The target is the archaeal small ribosomal subunit protein eS24: MMEVKLVSRSKNPFFNREEVEFVVEHEGEGTPNRVEVRRKLAALLNVSLDQVFIRKIETEYGVGQSKGVARVYSSKDVALQIEPDYLINRNLGDESKGAA

The starting antibody Fv, with its heavy (H:) and light (L:) chains each numbered sequentially, is: VH: QVQLQQPGAELVKPGASVKLSCKASGYTFTSDLMHWVKQRPGRGLEWIGRIEPGSGDTAYNEKFKSKATLQVDKPSSTAYMQLSSLTSEDSAVYYCARNPPGGAFLFDYWGQGTTLTVSS VL: QAVVTQESALTTSPGETVTLTCRSSTGAVTEDNYPNWVQEKPDHLFTGLIGGTSKRRPGVPARFSGSLIGDKAALTITGGQTEDEAIYFCALIYGSTIVFGGGTKLTVL

Predicted complex (target, then binder):
């Protein structure tokens, strides 16, 4: 069973977004499912799924815990102007299964 | 049309302070960040810092933290940079440049620069 | 502090394609460095060309393109013109600071 916890949330100095650090507790499992992590982050942050973009998740070997960084934008339109294309594709490419 | 207006030149003596201005027009002054950049011949460009006009929040290049102070006057849509304890090393052209936080640009429009000469 | 390195000078001819590069002393340049390209024309006339690696500012001619090539950011001018003679600076973000390259003087003969 996967749990997501927020560690920190701070404003980016150059771009209209927030930088969010988080931890995923996933004992006995491999790399966490990004779609599920993103949904849990959106819920924790009280924002829409399309405002949350995971930059990275790094699993700590042997401890069932991963650390991650996400970016939170005021809207999808702002995100599409700022977020690197590969991260847009990685985060939005999986939404077809769960988004309108 | 976005314009950033700066005085063309300033002549000051060593040890003095100077306040350089950058008057913005053609956009909502408080919606974008403002950067300041130093240019010396043979030294290229150095980022000094930036200010968020709406909040007054600043960020500086560590090299310039004791030299530069960034401020704004919102009613006049004017950004200011004060340089203190001037030496000949401060002789340079200083630019303001706009950072639209809604895009991936750090410097889309620039002022024409103020040439600061520090001379005894 | 990080050092950003560019070619000091390049020469091209009208109609030719030229590529300027931007290297980081800390490792490969990525999209998280948000490479920006700025043009300086005589007498201190600066304008932004490219932001976020490849995004062209509206109004910048399509012959200017940005990319990552290997470990470097690149500005490519396809079919260069005489008015492209200028100095080109790149800028990279490192955390909460910005570092400019030394600039490339492009001569168009």
């Amino acid at each position: 069973m996967m749990e997501v916890k927020l560690v920190s949330r701070s404003k980016n100095p150059f771009f209209n977004r927030e930088e969010v650090e988080f931890v995923v507790e996933h004992e006995g499992e491999g790399t966490p499912n990004r779609v599920e992590v993103r949904r849990k982050l959106a819920a924790l942050l009280n924002v829409s799924l399309d405002q949350v973009f995971i930059r990275k998740i790094e699993t700590e070997y042997g401890v069932g815990q991963s650390k991650g960084v996400a970016r939170v934008y005021s809207s999808k339109d702002v995100a599409l102007q700022i977020e690197p294309d590969y991260l847009i594709n990685r985060n939005l490419g999986d939404e077809s299964k769960g988004a309108a | 049309q976005v314009q950033l207006q700066q005085p063309g030149a300033e002549l000051v003596k060593p040890g003095a302070s100077v306040k350089l201005s950058c008057k913005a027009s053609g956009y909502t002054f408080t919606s974008d960040l403002m950067h300041w950049v130093k240019q010396r011949p043979g030294r290229g460009l150095e980022w000094i810092g930036r200010i968020e006009p709406g909040s007054g929040d600043t960020a500086y290049n560590e090299k310039f933290k004791s030299k530069a102070t960034l401020q704004v006057d919102k009613p006049s849509s004017t950004a200011y940079m004060q340089l203190s304890s001037l030496t000949s090393e401060d002789s340079a052209v200083y630019y303001c440049a706009r950072n639209p936080p809604g895009g991936a640009f750090l410097f889309d429009y620039w002022g024409q620069g103020t040439t600061l000469t520090v001379s005894s | 502090q990080a050092v950003v390195t560019q070619e000091s000078a390049l020469t091209t001819s009208p109609g030719e394609t030229v590529t300027l590069t931007c290297r980081s002393s800390t490792g490969a340049v990525t999209e998280d460095n948000y490479p920006n390209w700025v043009q300086e024309k005589p007498d201190h006339l600066f304008t932004g060309l490219i932001g976020g690696t490849s995004k062209r500012r509206p109004g910048v001619p399509a012959r200017f393109s940005g990319s990552l090539i290997g470990d470097k950011a690149a500005l490519t001018i396809t079919g260069g013109q005489t008015e492209d003679e200028a100095i080109y600076f790149c800028a990279l973000i490192y955390g909460s600071t910005i570092v400019f390259g030394g600039g490339t003087k492009l001569t168009v003969l």

Every structure here is computed, and every statement about binding is inferred from those structures rather than measured.

The first trial makes the edit L:D32T in CDR-L1, where the aspartate forms salt bridges with the target's strand residues R55 and R71. Predicted binding drops sharply, and the starting design remains the parent sequence. The variant yields no reliable pose. Threonine carries no charge, so the likely loss is electrostatic pairing with the arginines.

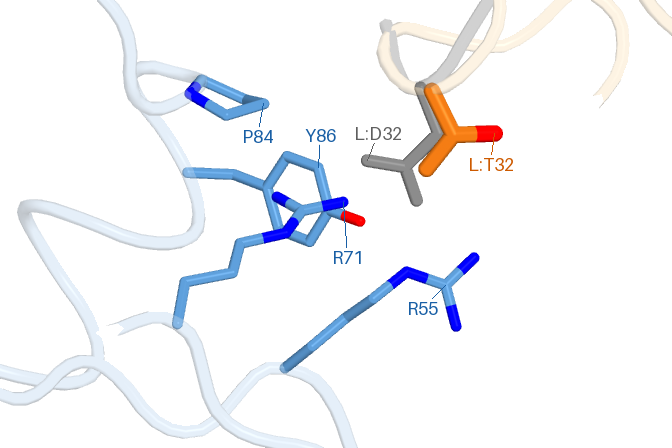
L:D32T is laid onto the parent's pose near target R55 and R71, with the old side chain gray, the new one orange and the target blue. The close-ups each come from a single predicted structure, whose polar contacts are dashed; only those that persist from model to model count as bonds in the text.

H:L33T replaces a CDR-H1 leucine that rests against F14, in a target loop. Modelled binding worsens, and the edit is set aside. The threonine makes no lasting contact, and H:R50 also stops packing against F14. A shorter, more polar side chain probably leaves the ring less well enclosed.

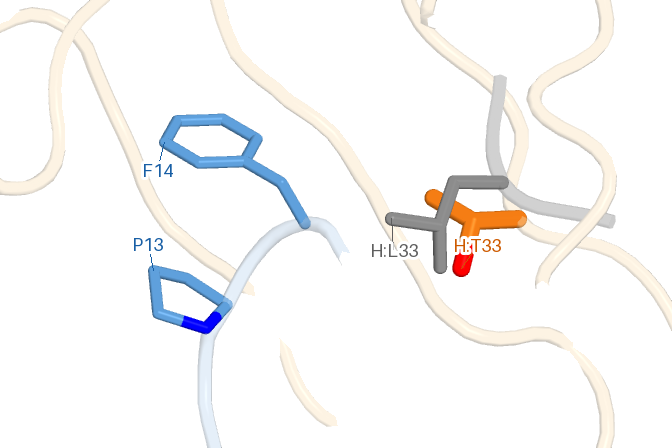
H:L33T is shown with target P13 and F14.

H:L33G + L:D32E changes both the leucine beside F14 and the aspartate paired with R55 and R71. The binder is predicted to hold the target about as before, so the parent stays. The glycine loses F14, while the glutamate keeps the salt bridges and adds a hydrogen bond to target Y86. Elsewhere, H:D57 pairs with target K11, and L:Y34 stops packing against target R17. Gains and losses may cancel, though the edits cannot be judged separately.

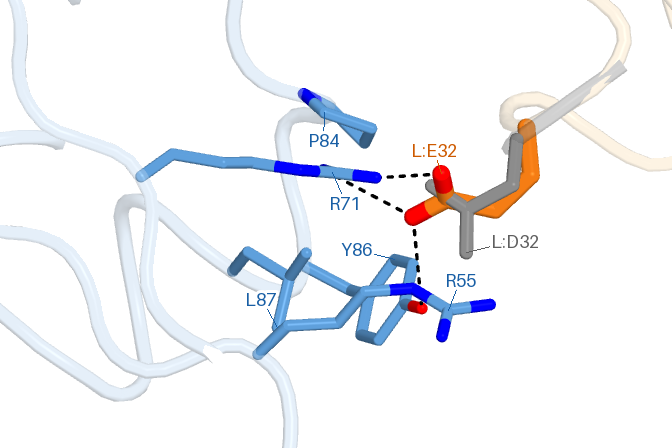
L:D32E is shown with target R55, R71 and Y86.

L:Y34W alters a CDR-L1 tyrosine that lies against target F15, R17 and I82 and hydrogen-bonds to R17 and the I82 backbone. Computed binding stays level, and the tyrosine is kept. Tryptophan gives up those hydrogen bonds but preserves the packing and extends it to P84, while L:K55 gains a bond to the target's E83 backbone. The broader ring plausibly makes up for the missing hydroxyl.

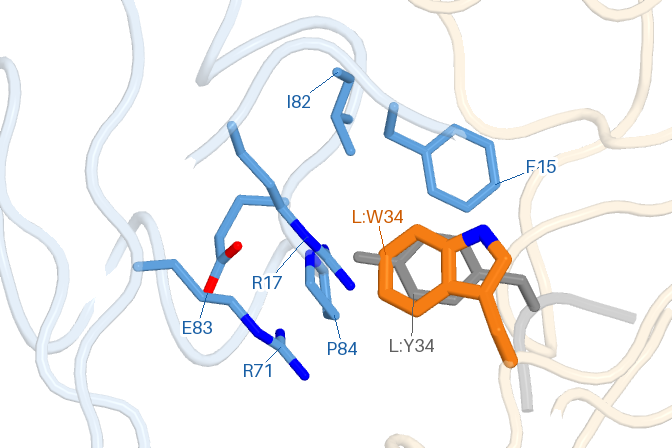
L:Y34W is shown with target F15, R17, I82 and P84.

L:Y34V + L:G95M replaces the same tyrosine along with a CDR-L3 glycine that only grazes F14. Predicted binding worsens greatly, and neither edit is retained. No dependable pose emerges. Valine may be too small to cover the tyrosine's surface, but the methionine could also be responsible.

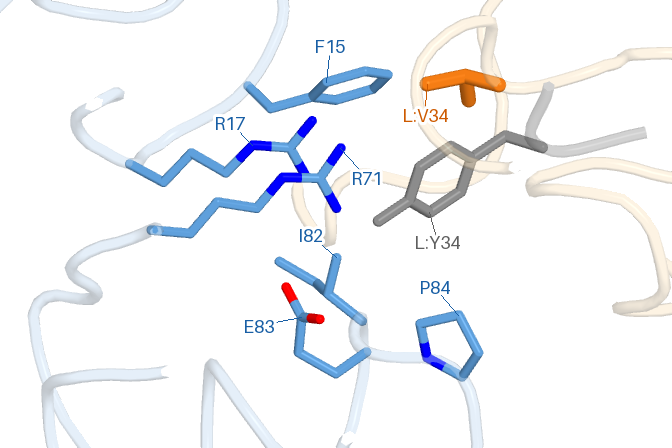
L:Y34V is shown with target F15, R17 and I82.

In L:E31D + L:K55R, the original CDR-L1 glutamate touches target P84 and hydrogen-bonds to the D85 backbone, and the CDR-L2 lysine bonds to the Q81 backbone. The model has the binder holding the target more tightly, and this variant becomes the parent sequence. L:D31 retains only the P84 contact. L:R55 packs against Q81, hydrogen-bonds to the backbone of L80, Q81 and E83, and forms a salt bridge with D85. Arginine's forked guanidinium suits clustered carbonyls at the end of a helix and is the likelier source of the gain, although neither edit is tested alone.

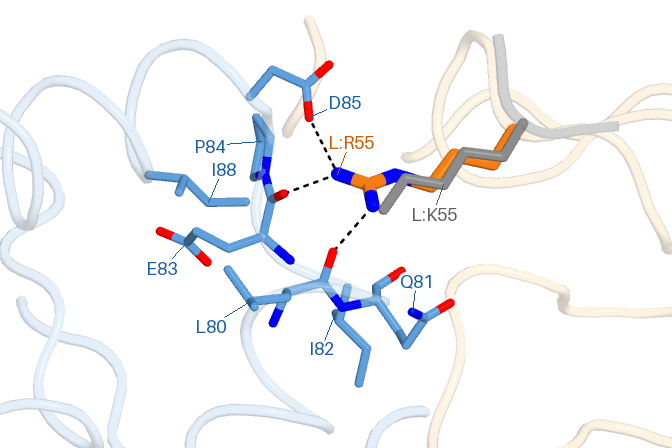
L:K55R is shown with target L80, Q81, E83 and D85.

H:G102I + H:L106F changes a CDR-H3 glycine that skims target N16, V78, Q81 and I82, and a leucine in the same loop that packs against F14 and F15. Expected binding drops, leaving the parent in place. The isoleucine reaches Q81, but the phenylalanine holds only F15. H:N99 loses its hydrogen bond to the F14 backbone, and H:P101 loses its packing against F15. The added bulk may disturb how CDR-H3 sits on the target loop.

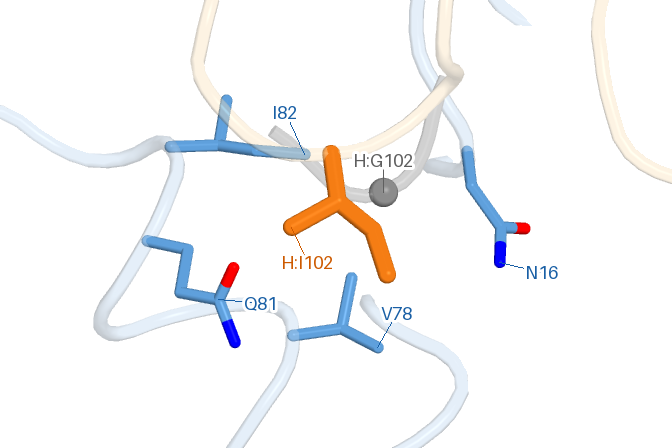
H:G102I is shown with target N16, V78, Q81 and I82.

L:D32T is next applied to the current parent, whose aspartate still pairs with R55 and R71 and also packs against the former. Modelled binding worsens severely, and the aspartate stays. The threonine finds no stable partner. L:Y34 trades I82 for R71, H:R50 stops packing against P13, and the H:G103 backbone gains a bond to R17. These shifts suggest that the acid helps position the wider interface.

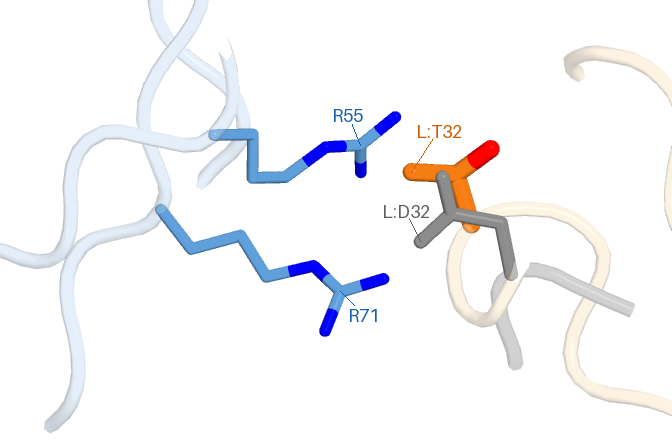
L:D32T is shown with target R55 and R71.

L:G95L enlarges the CDR-L3 glycine at the fringe of F14. The binder is predicted to hold the target more loosely, so the edit is dropped. Leucine likewise only brushes F14, and the contacts do not explain the loss. The loop may depend on glycine's backbone freedom, which could also have mattered in the earlier variant containing L:G95M.

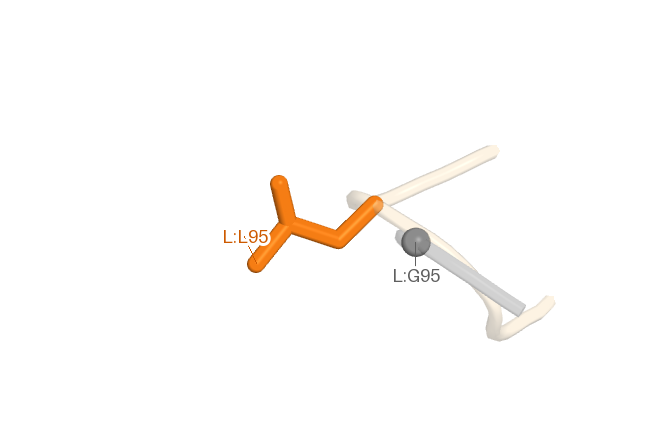
L:G95L is shown with no target residue close enough to be drawn.

H:L106F is now tried alone, replacing the leucine against F14 and F15. Computed binding drops steeply, and the leucine is kept. The new ring makes no persistent target contact, and L:R55 loses its bond to the L80 backbone. A rigid aromatic side chain apparently fits poorly here. This edit could account for the earlier decline with H:G102I, though the contacts do not show why that pair suffers less.

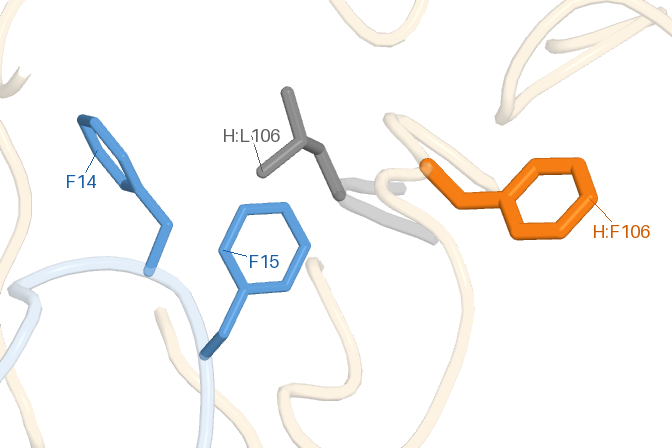
H:L106F is shown with target F14 and F15.

H:G102V + H:A104P edits the glycine near N16, V78, Q81 and I82, and a CDR-H3 alanine in slight contact with F15, Q81 and I82. Predicted binding holds, and the parent is unchanged. Valine packs against Q81, and proline stays as peripheral as alanine. H:P101, however, loses its packing against F15 and N16 and its backbone hydrogen bond with N16, which may offset the new contact.

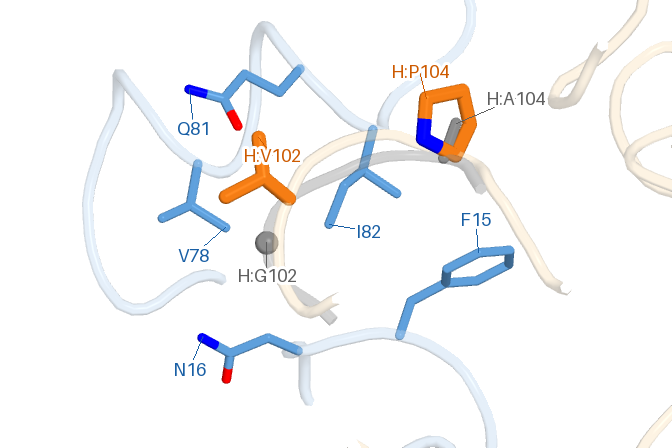
H:G102V + H:A104P is shown with target F15, N16, V78, Q81 and I82.

H:S55D + H:G102N replaces a CDR-H2 serine that has no consistent target contact, together with the same lightly touching glycine. The modelled binder holds the target more tightly, and both edits enter the parent sequence. H:D55 only approaches K11, whereas H:N102 hydrogen-bonds to target N16 and packs against it and V78. A compact amide seems well matched to this partly polar site.

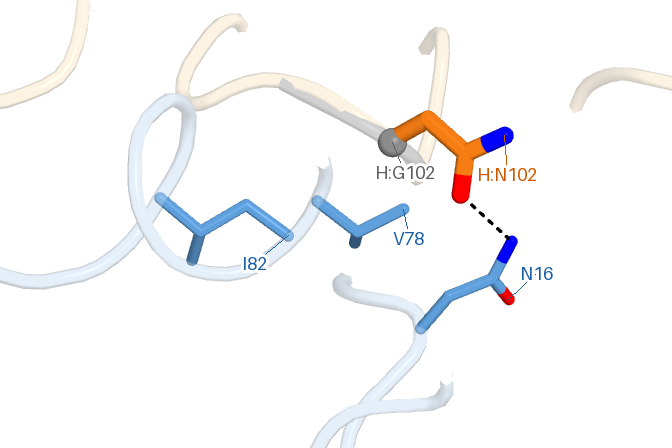
H:G102N is shown with target N16, V78 and I82.

H:N102F exchanges that asparagine, bonded to N16 and resting against V78, for an aromatic residue. Expected binding drops, so the asparagine remains. Phenylalanine still packs against both residues but cannot make the hydrogen bond. This suggests that polar pairing is worth more here than bulk.

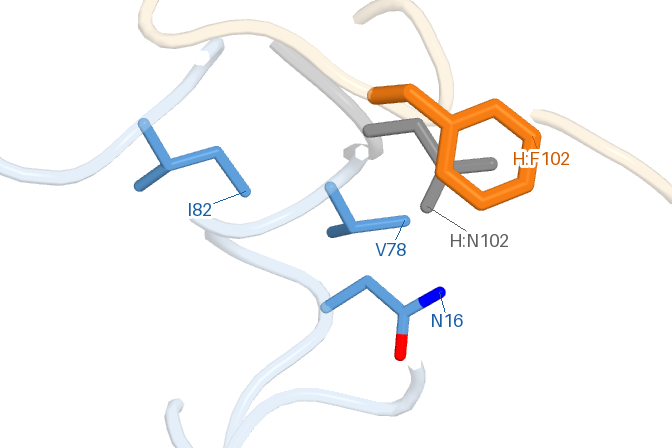
H:N102F is shown with target N16, V78 and I82.

H:D55N removes the charge from the aspartate on the outskirts of K11. Computed binding holds, and the parent keeps H:D55. Asparagine is just as marginal a neighbor to K11. The charge thus seems dispensable, which points to H:G102N as the more probable contributor to the earlier joint gain.

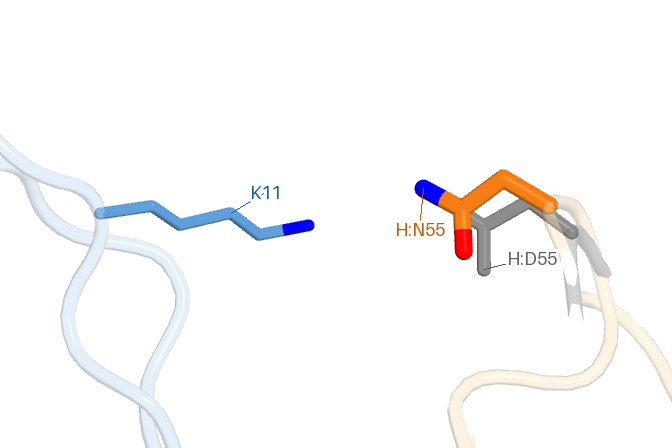
H:D55N is shown with target K11.

H:G103T changes a CDR-H3 glycine that lightly touches F15, Q81 and I82. The binder is predicted to hold the target more tightly, and the edit is carried forward. Threonine touches the same residues just as lightly, so the contacts offer no explanation. Its branched side chain might steady the loop.

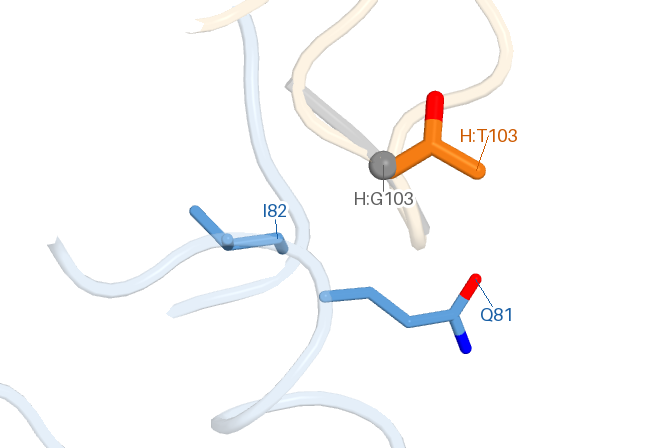
H:G103T is shown with target Q81 and I82.

The best design combines H:S55D + H:G102N + H:G103T + L:E31D + L:K55R. It has a confidently modelled interface and is predicted to bind far better than the starting design.

Its sequence is: VH: QVQLQQPGAELVKPGASVKLSCKASGYTFTSDLMHWVKQRPGRGLEWIGRIEPGDGDTAYNEKFKSKATLQVDKPSSTAYMQLSSLTSEDSAVYYCARNPPNTAFLFDYWGQGTTLTVSS VL: QAVVTQESALTTSPGETVTLTCRSSTGAVTDDNYPNWVQEKPDHLFTGLIGGTSRRRPGVPARFSGSLIGDKAALTITGGQTEDEAIYFCALIYGSTIVFGGGTKLTVL

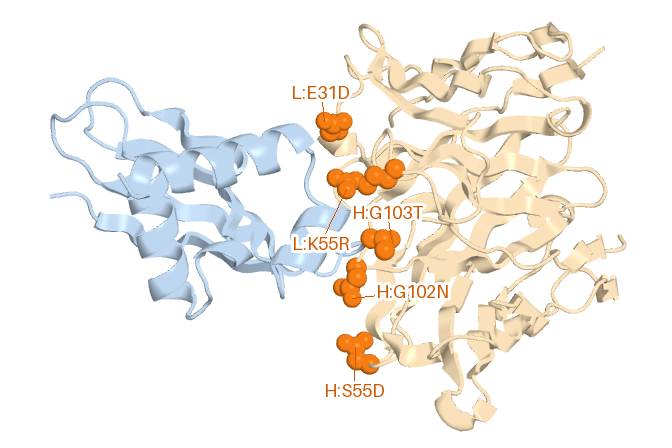
The final complex is shown with the target pale blue, the binder pale orange and the changed side chains as orange spheres.

The predictions favor a binder that encloses the target's F14 and F15 and makes polar contacts around them. Leucines at H:33 and H:106 suit this center, alongside H:H35, H:W47, H:R50, L:I93 and L:I98. H:R50, H:N99 and H:P101 hydrogen-bond to the target loop's backbone, and H:E52 pairs with K11, although none of these supporting residues is varied.

Around that center, the models favor an acid at L:32 facing target R55 and R71, and a large aromatic residue at L:34 against F15, R17 and I82. They also favor arginine at L:55 for the target's L80 to D85 stretch, tested only together with L:D31, as well as asparagine at H:102 for N16 and threonine at H:103. Charge at H:55 appears optional. The changes most strongly disfavored on their own are replacing the L:32 acid with threonine and placing phenylalanine at H:106. Threonine at H:33, phenylalanine at H:102 and bulk at L:95 are also best avoided.